# A nanobody against a plasmid pRiA4b Orf3-like protein

The target is a plasmid pRiA4b Orf3-like domain-containing protein from Hyphomicrobiales.

Target sequence: MTISLRIEIIGIEPLIWRNVIVPSDIALDELHSVIQGAMAWQDYHLHEFNIMNQTYGIPESDEFGSEEASLDERNVLLKPLVNNGDEFIYIYDFGDNWRHKIVVENIQNDKSDPYNPVIPLCVGGERATPPEDCGGIYNYPNFVTSLKDRNHPEHKQNMKWSNAFQPEIFSISQATALIACLYVRCFEKKGKQLV

Starting nanobody, numbered sequentially along the chain: DVQLVESGGGLVQPGGSLRLSCAASGDTSSIVRMGWYRQAPGKQRELVATITKGGDIEYADSVKGRFTISRDNAKNTVYLQMNSLRPEDTAVYYCNARLEIRREGLINYWGQGTLVTVSS

Modelled complex:
């Protein structure tokens, strides 16, 4: 009744990663909320999924009338799109371009149980996620350096801006709480209730 | 609104070089990606190169190793350095800016284009 996923930020070393367990009937917009919670992000930006060479998310407008529009992710279930061991891409913030590799580690046969709904949770991870709007993977190392070096020209500004961000701190329980919060909020937006 | 003004096109011999510039003006704070597309007569518009606000770069396979995209953030200007030009690179080159309007969507703006002709 669940899918186990490994989520990794592409382009940062040492690896920033999360392991999550989600309902096997999860839709892509609900999965987006799980990823936002696992990464402690606030959903301030657009996102997309790339699964089996198909983009899901938000349509683009183009003055020439040509669209490589994403398919609408709402009510698109993850399970029919993937097999155990498959990988797909999640991108959050098209300016900072946070790319994630998502690995499908375990799929169980699915029947939802309305009396025992599966609430997503985080079961592992390392390192804090880069703060919102820190400038993507090419700017992140300099941002971290600025926090460590008291003589850096941007040290004081970046310490204040980031609320003294600590790159190595990660809490599974905090991630699970954020996941649960954002997952429930996604259901409320869709006019649905858990339980 | 965003306006895009291209410059730097012209006639060049095979093996030559050109540098295109595109200056963005107006409400540029929402720009998440800028880049270059090209359209040869009778063909569809195709991607050449893009650079995101965060510095991610993509090139079409046909131009890798010959073209370099760069950005001057202070001037809101993107550049395309085109080296080892071939007759096949002859096209109108269009600057593109992709804007993220919070949670409302993505909007693309285009320049009027600058002609590049590679001919002996």
């Amino acid at each position: 009744m669940t899918i186990s996923l490994r989520i990794e930020i592409i382009g940062i070393e040492p690896l920033i990663w999360r392991n999550v367990i989600v309902p096997s009937d999860i839709a892509l917009d609900e999965l987006h909320s799980v990823i936002q919670g696992a990464m402690a992000w606030q959903d301030y930006h657009l996102h997309e999924f790339n699964i089996m060479n198909q983009t899901y998310g938000i349509p683009e407008s183009d003055e020439f009338g040509s669209e490589e529009a994403s398919l609408d992710e709402r009510n698109v279930l993850l399970k029919p799109l993937v097999n155990n061991g498959d990988e797909f891409i999640y991108i959050y913030d098209f300016g900072d371009n946070w790319r994630h590799k998502i690995v499908v580690e375990n799929i169980q046969n699915d029947k939802s149980d309305p009396y025992n709904p599966v609430i997503p949770l985080c079961v592992g991870g390392e390192r804090a996620t880069p703060p919102e709007d820190c400038g993507g993977i090419y700017n992140y190392p300099n941002f971290v350096t600025s926090l460590k070096d008291r003589n850096h020209p941007e040290h004081k500004q970046n310490m204040k801006w980031s609320n003294a961000f600590q790159p190595e701190i990660f809490s599974i329980s905090q991630a699970t709480a954020l996941i649960a919060c954002l997952y429930v909020r996604c259901f409320e937006k869709k006019g649905k209730q858990l339980v | 609104d965003v306006q895009l003004v291209e410059s730097g096109g012209g006639l060049v011999q095979p093996g030559g070089s050109l540098r295109l510039s595109c200056a963005a003006s107006g409400d540029t704070s929402s720009i998440v990606r800028m880049g270059w597309y090209r359209q040869a007569p009778g063909k569809q518009r195709e991607l050449v190169a893009t650079i995101t606000k965060g510095g991610d770069i993509e090139y079409a396979d046909s131009v890798k190793g010959r073209f370099t995209i760069s950005r001057d953030n202070a001037k809101n200007t993107v550049y395309l350095q085109m080296n080892s030009l071939r007759p096949e690179d002859t096209a109108v080159y269009y600057c593109n800016a992709r804007l993220e309007i919070r949670r409302e969507g993505l909007i693309n703006y285009w320049g009027q284009g600058t002609l590049v002709t590679v001919s002996s």

Every structure and outcome here is a prediction, with no binding measurement behind it.

## CDR2 and the CDR3 loop

The first design changes lysine 53 to arginine and glycine 105 to tyrosine, and it scores above the starting nanobody. Lys53 only rests against the target's Gly95, whereas Arg53 also forms a salt bridge with the target's Asp93. Tyr105, like the glycine, only grazes the target. Elsewhere, the binder's Arg103 settles against target residues Tyr44 and His45, while its Asn108 loses a backbone hydrogen bond to the target's Ser61. Arginine's longer reach toward an acidic group plausibly contributes, but neither change is tested alone. Both are carried forward.

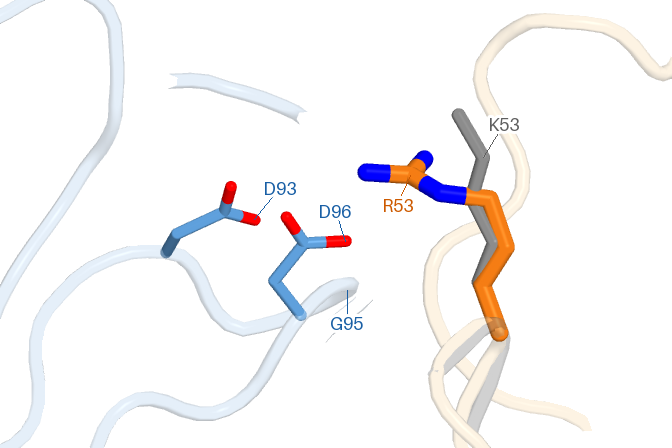
Lysine 53 to arginine near Asp93, Gly95 and Asp96, with the old side chain in gray, the new in orange and target residues in blue. In every panel, a dashed line is a polar contact in that particular model; some don't hold up in repeat predictions, and the text doesn't count them.

Changing arginine 103 to asparagine, in CDR3, scores level with the running best. Asparagine gives up the salt bridge and packing with the target's Asp43, but still hydrogen-bonds to that residue's backbone and lies against Tyr44 and His45. The positive charge therefore seems dispensable. Arg103 stays for now.

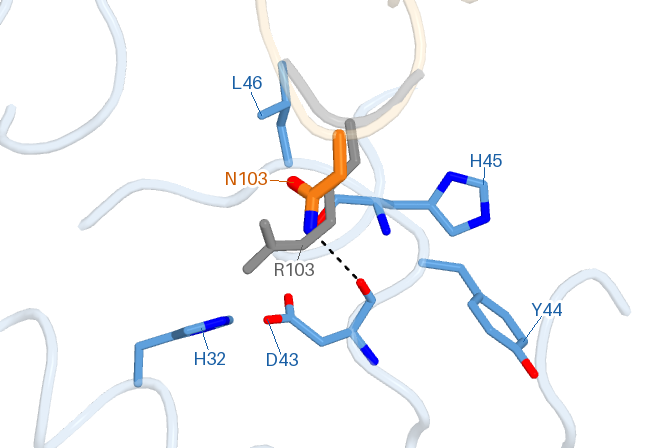
Arginine 103 to asparagine, with the target's Asp43, Tyr44 and His45.

Threonine 52 to leucine, in CDR2, is expected to help, and this design becomes the running best. The threonine hydrogen-bonds to the backbone of the target's Gly95; leucine cannot, and instead lies against the target's Asn97. A snug nonpolar contact may be worth more here than a hydrogen bond that water could also supply.

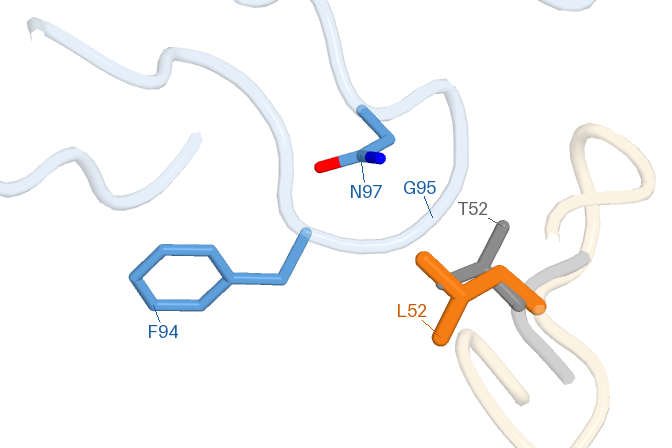
Threonine 52 to leucine, with the target's Phe94, Gly95 and Asn97.

With tyrosine 105 changed to tryptophan, the design scores about the same as the running best. Tyrosine brushes the target's Leu46, and tryptophan brushes Leu46 and Ser61. At this fringe of the interface the larger ring apparently finds little more to cover, and Tyr105 remains.

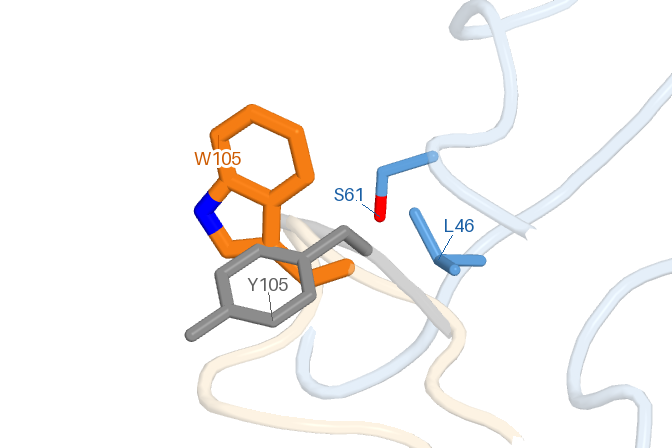
Tyrosine 105 to tryptophan, with the target's Leu46 and Ser61.

Leucine 52 to tryptophan scores far below the running best. Leucine fits against the target's Asn97, but with tryptophan the nanobody cannot be placed reliably. The likely reading is that this spot accommodates a medium side chain and has no room for a rigid double ring. Leu52 is kept.

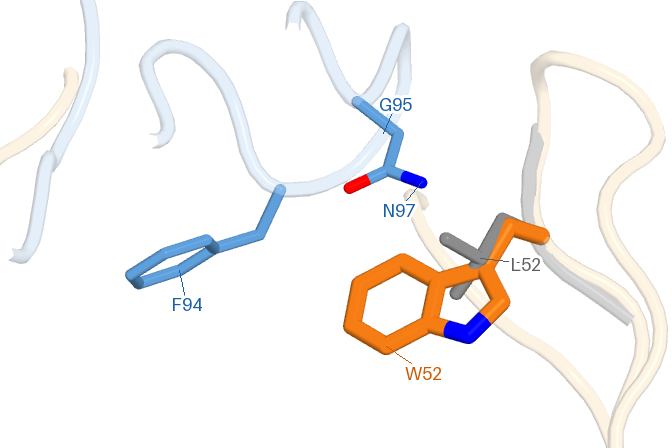
Leucine 52 to tryptophan, laid onto the earlier design's pose, with the target's Phe94, Gly95 and Asn97.

## CDR3 and the target's loops

Changing glutamate 100 to glycine is expected to hurt badly. The glutamate hydrogen-bonds to the target's His45 and the backbone of Leu46, and presses against both residues. Glycine removes that side chain, and no dependable complex emerges. These contacts appear to outweigh any repulsion from the target's nearby Asp93, although glycine may also loosen the loop. Glu100 stays.

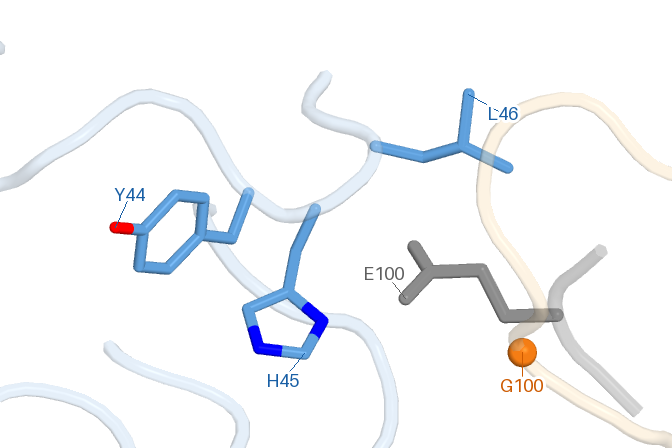
Glutamate 100 to glycine, laid onto the earlier design's pose, with the target's Tyr44, His45 and Leu46.

Arginine 103 to asparagine, now in a binder carrying Leu52, scores above the running best and is adopted. Asparagine keeps the hydrogen bond to the backbone of the target's Asp43 and the contact with His45, while shedding the salt bridge and the packing against Asp43 and Tyr44. Those losses do not explain a gain. Since the same change was neutral earlier, its value may depend on the surrounding sequence.

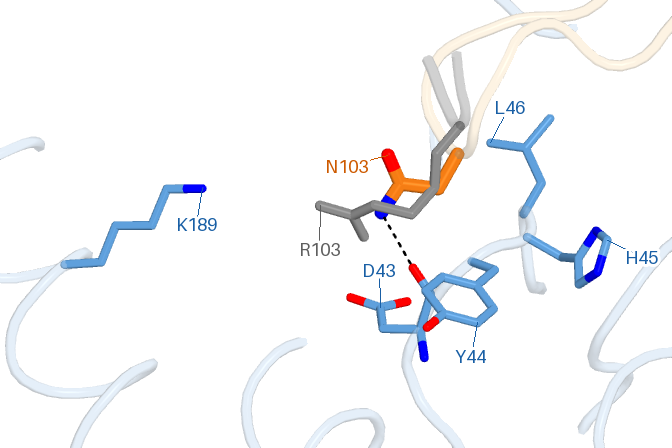
Arginine 103 to asparagine, with the target's Asp43, Tyr44, His45 and Leu46.

The design changing arginine 98 to glutamine falls far below the running best and is dropped. Arg98 forms a salt bridge with the target's Glu60 in the starting complex, but has no persistent partner in the running best, so the contacts do not explain why glutamine leaves the binding mode uncertain. The arginine may offer a general attraction to this acidic surface, or support the shape of CDR3.

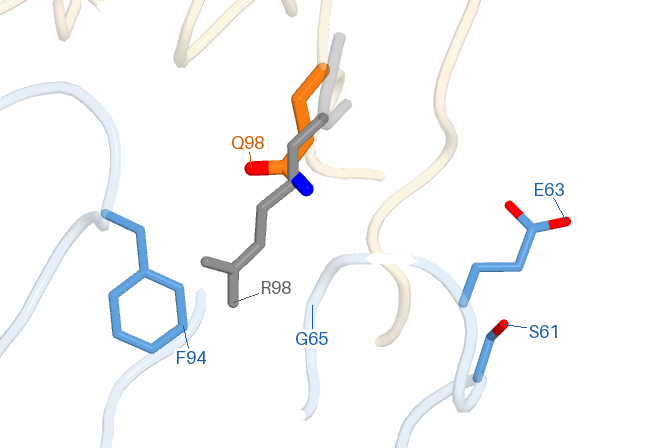
Arginine 98 to glutamine, with the target's Ser61, Glu63 and Phe94.

## Positions 55 and 56 with CDR3

Together, aspartate 56 to glycine and leucine 106 to aspartate are expected to hurt severely. In CDR2, Asp56 hydrogen-bonds to the target's Asn97 and sits against Asn97 and Tyr138. In CDR3, Leu106 covers the target's Leu46 and Phe94. The changes strip away one side chain and put a charge on a nonpolar patch, and the model finds no convincing arrangement. Either could be responsible, and neither is kept.

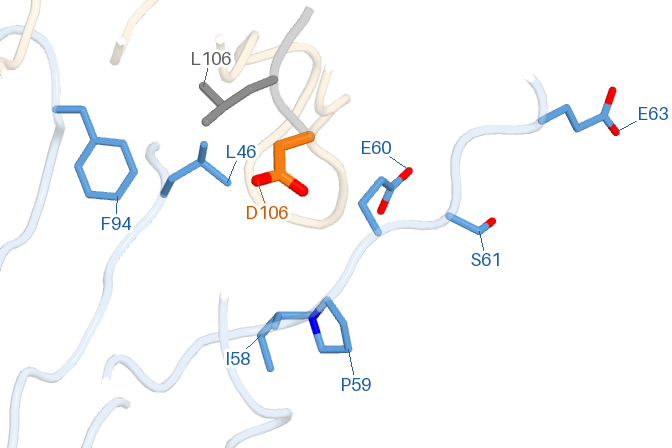
Leucine 106 to aspartate, with the target's Leu46, Glu60 and Phe94.

Pairing aspartate 56 to leucine with glutamate 100 to arginine also scores far below the running best. No trustworthy pose results. Leucine cannot reproduce the side-chain hydrogen bond to the target's Asn97, and arginine, a donor, is a poor substitute for a carboxylate accepting hydrogen bonds around the target's His45 and Leu46. Placing a positive charge near the target's Asp93 does not rescue the pair, and both changes are discarded.

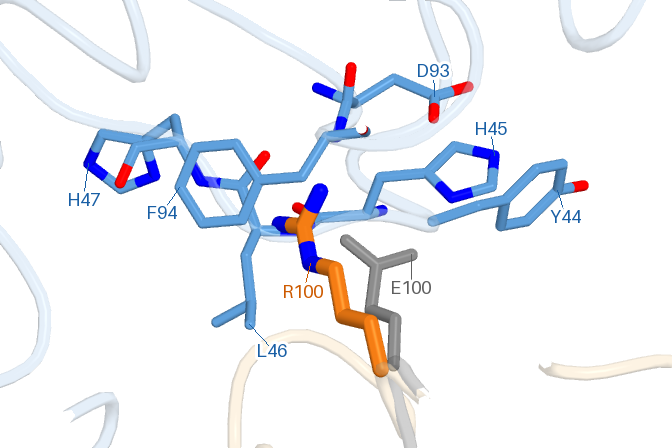
Glutamate 100 to arginine, laid onto the earlier design's pose, with the target's His45, Leu46 and Asp93.

On its own, aspartate 56 to glycine scores far below the running best. The hold on the target's Asn97 disappears, leaving just a faint touch on Tyr138. This marks the retained Asp56 as a probable anchor. It also means that the earlier paired designs cannot tell us what Asp106 or Arg100 would cost alone.

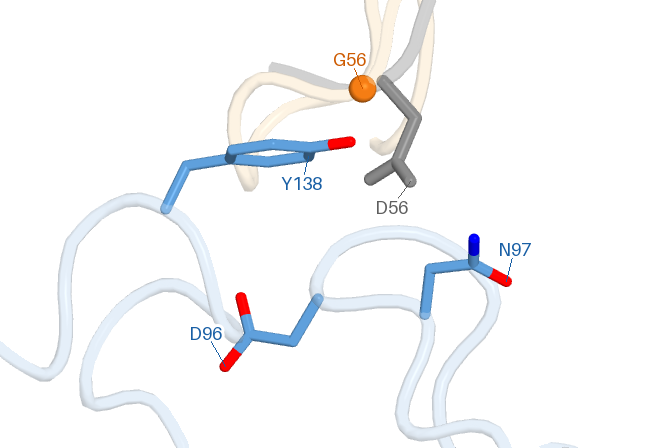
Aspartate 56 to glycine, with the target's Asp96, Asn97 and Tyr138.

Next door, glycine 55 to asparagine is expected to make little difference. Glycine skims the target's Tyr138, and asparagine skims Tyr138 and Asn139 without a firm interaction. There seems to be room for a side chain but little reward, so Gly55 stays.

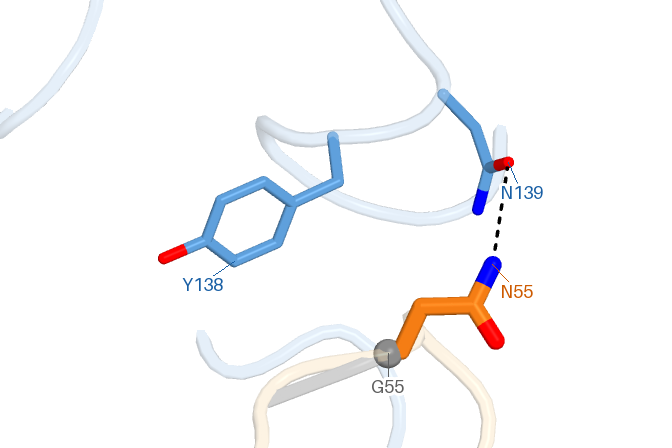
Glycine 55 to asparagine, with the target's Tyr138 and Asn139.

## CDR3 near Leu46 and Phe94

Leucine 106 to isoleucine puts the design far below the running best. Leucine's fit against the target's Leu46 and Phe94 gives way to an unreliable pose. The two side chains share size and nonpolar character, but isoleucine branches closer to the backbone, which suggests that shape matters here. Leu106 is retained.

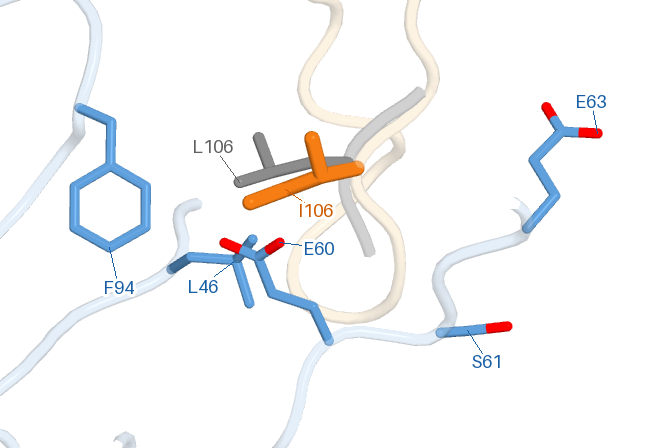
Leucine 106 to isoleucine, with the target's Leu46, Ser61 and Phe94.

Changing arginine 98 to glycine along with asparagine 108 to lysine is expected to hurt greatly. Neither residue at position 98 holds a lasting contact. Asn108 lightly meets the target's Asp62 and Glu63, and Lys108 just as lightly meets Asp62 and Glu67. The clearer loss is indirect: the binder's Leu106 comes away from the target's Leu46 and Phe94. That would fit a role for Arg98 in organizing the loop, though the lysine may share the blame. Both changes are dropped.

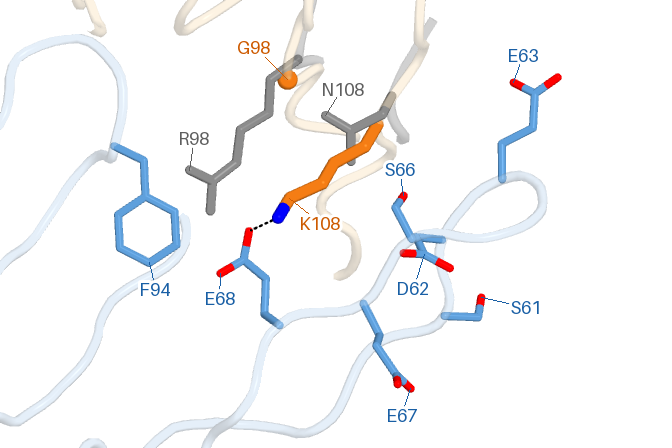
Arginine 98 to glycine and asparagine 108 to lysine, with the target's Asp62, Glu63, Glu67 and Phe94.

Glutamate 104 to arginine scores on a par with the running best. Glutamate grazes the target's Leu46 and Ile58, arginine grazes Leu46 and Glu60, and the binder's Asn103 picks up contact with the target's Tyr44. Reversing the charge probably matters little because this position is so loosely engaged. Glu104 remains.

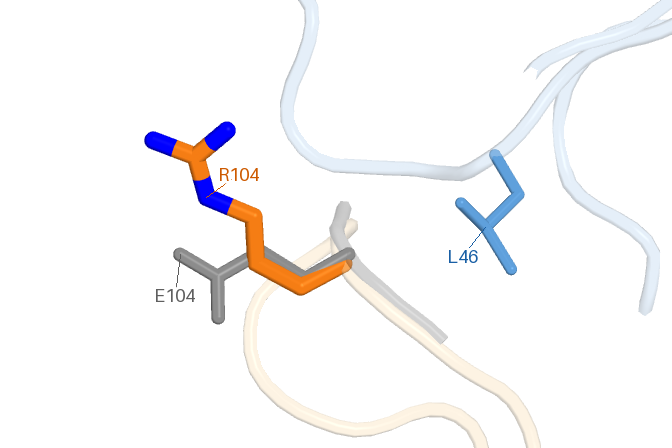
Glutamate 104 to arginine, with the target's Leu46.

## CDR1 and CDR3

Serine 29 to phenylalanine, in CDR1, scores above the running best and is carried forward. Neither side chain consistently touches the target. In CDR3, however, Asn103 gains packing with the target's Tyr44, and Leu106 with its Glu63. The ring may act indirectly by settling the binder's loops, but the contacts do not establish the cause.

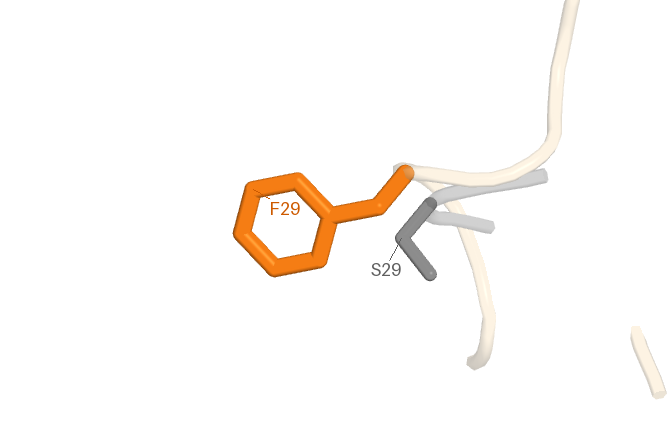
Serine 29 to phenylalanine, with no target residue close enough to be drawn.

The combination of asparagine 103 to serine and leucine 106 to threonine scores below the running best. Serine hydrogen-bonds to the backbone of the target's Tyr44 instead of Asp43, and stays against His45. Threonine hydrogen-bonds to the target's Glu60, but loses leucine's packing against Leu46, Glu63 and Phe94 and its backbone bond with Ser61. The binder's Arg98 also leaves the target's Glu63, while its Trp110 meets the target's Phe64. Lost leucine packing is a plausible cause, though the changes are not separated. Neither is kept.

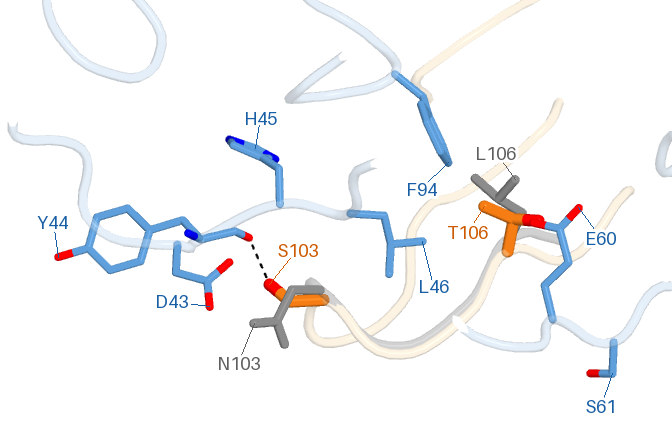
Asparagine 103 to serine and leucine 106 to threonine, with the target's Asp43, Tyr44, Leu46, Glu60 and Phe94.

## What the target asks of a binder

The best design overall carries Phe29, Leu52, Arg53, Asn103 and Tyr105. It scores far above the start, and its interface is predicted with confidence.

Final sequence: DVQLVESGGGLVQPGGSLRLSCAASGDTFSIVRMGWYRQAPGKQRELVATILRGGDIEYADSVKGRFTISRDNAKNTVYLQMNSLRPEDTAVYYCNARLEIRNEYLINYWGQGTLVTVSS

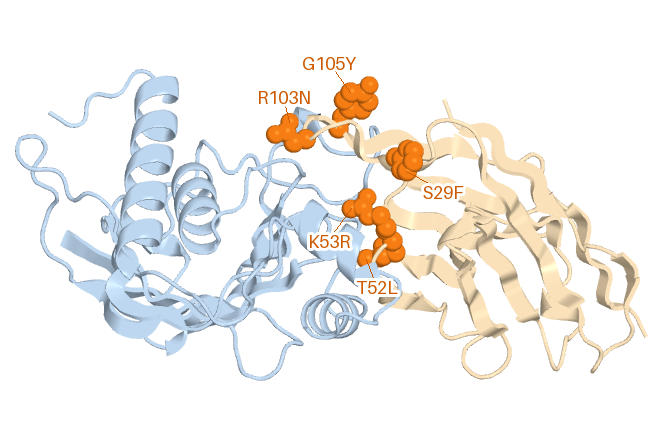
The final complex, with the target in pale blue, the binder in pale orange and side chains that differ from the start as orange spheres.

In CDR2, the predictions favor a medium nonpolar side chain at 52 and aspartate at 56, both against the target's Asn97. Between them, Gly54 bonds backbone to backbone with the target's Gly95, and Arg53 forms salt bridges with its Asp93 and Asp96.

In CDR3, they favor Glu100 as a hydrogen-bond acceptor at the target's His45 and Leu46, and specifically leucine at 106, over its Leu46 and Phe94. Arginine is preferred at 98, where it ends up paired with the target's Glu63. Asparagine suffices at 103 to bond with the backbone of the target's Asp43, and phenylalanine at 29 in CDR1 is expected to help from outside the interface.

Binder positions 55, 104 and 105 tolerate the alternatives tried. The predictions argue against tryptophan at 52, glycine at 56 or 100, glutamine at 98, and even so close a substitute as isoleucine at 106.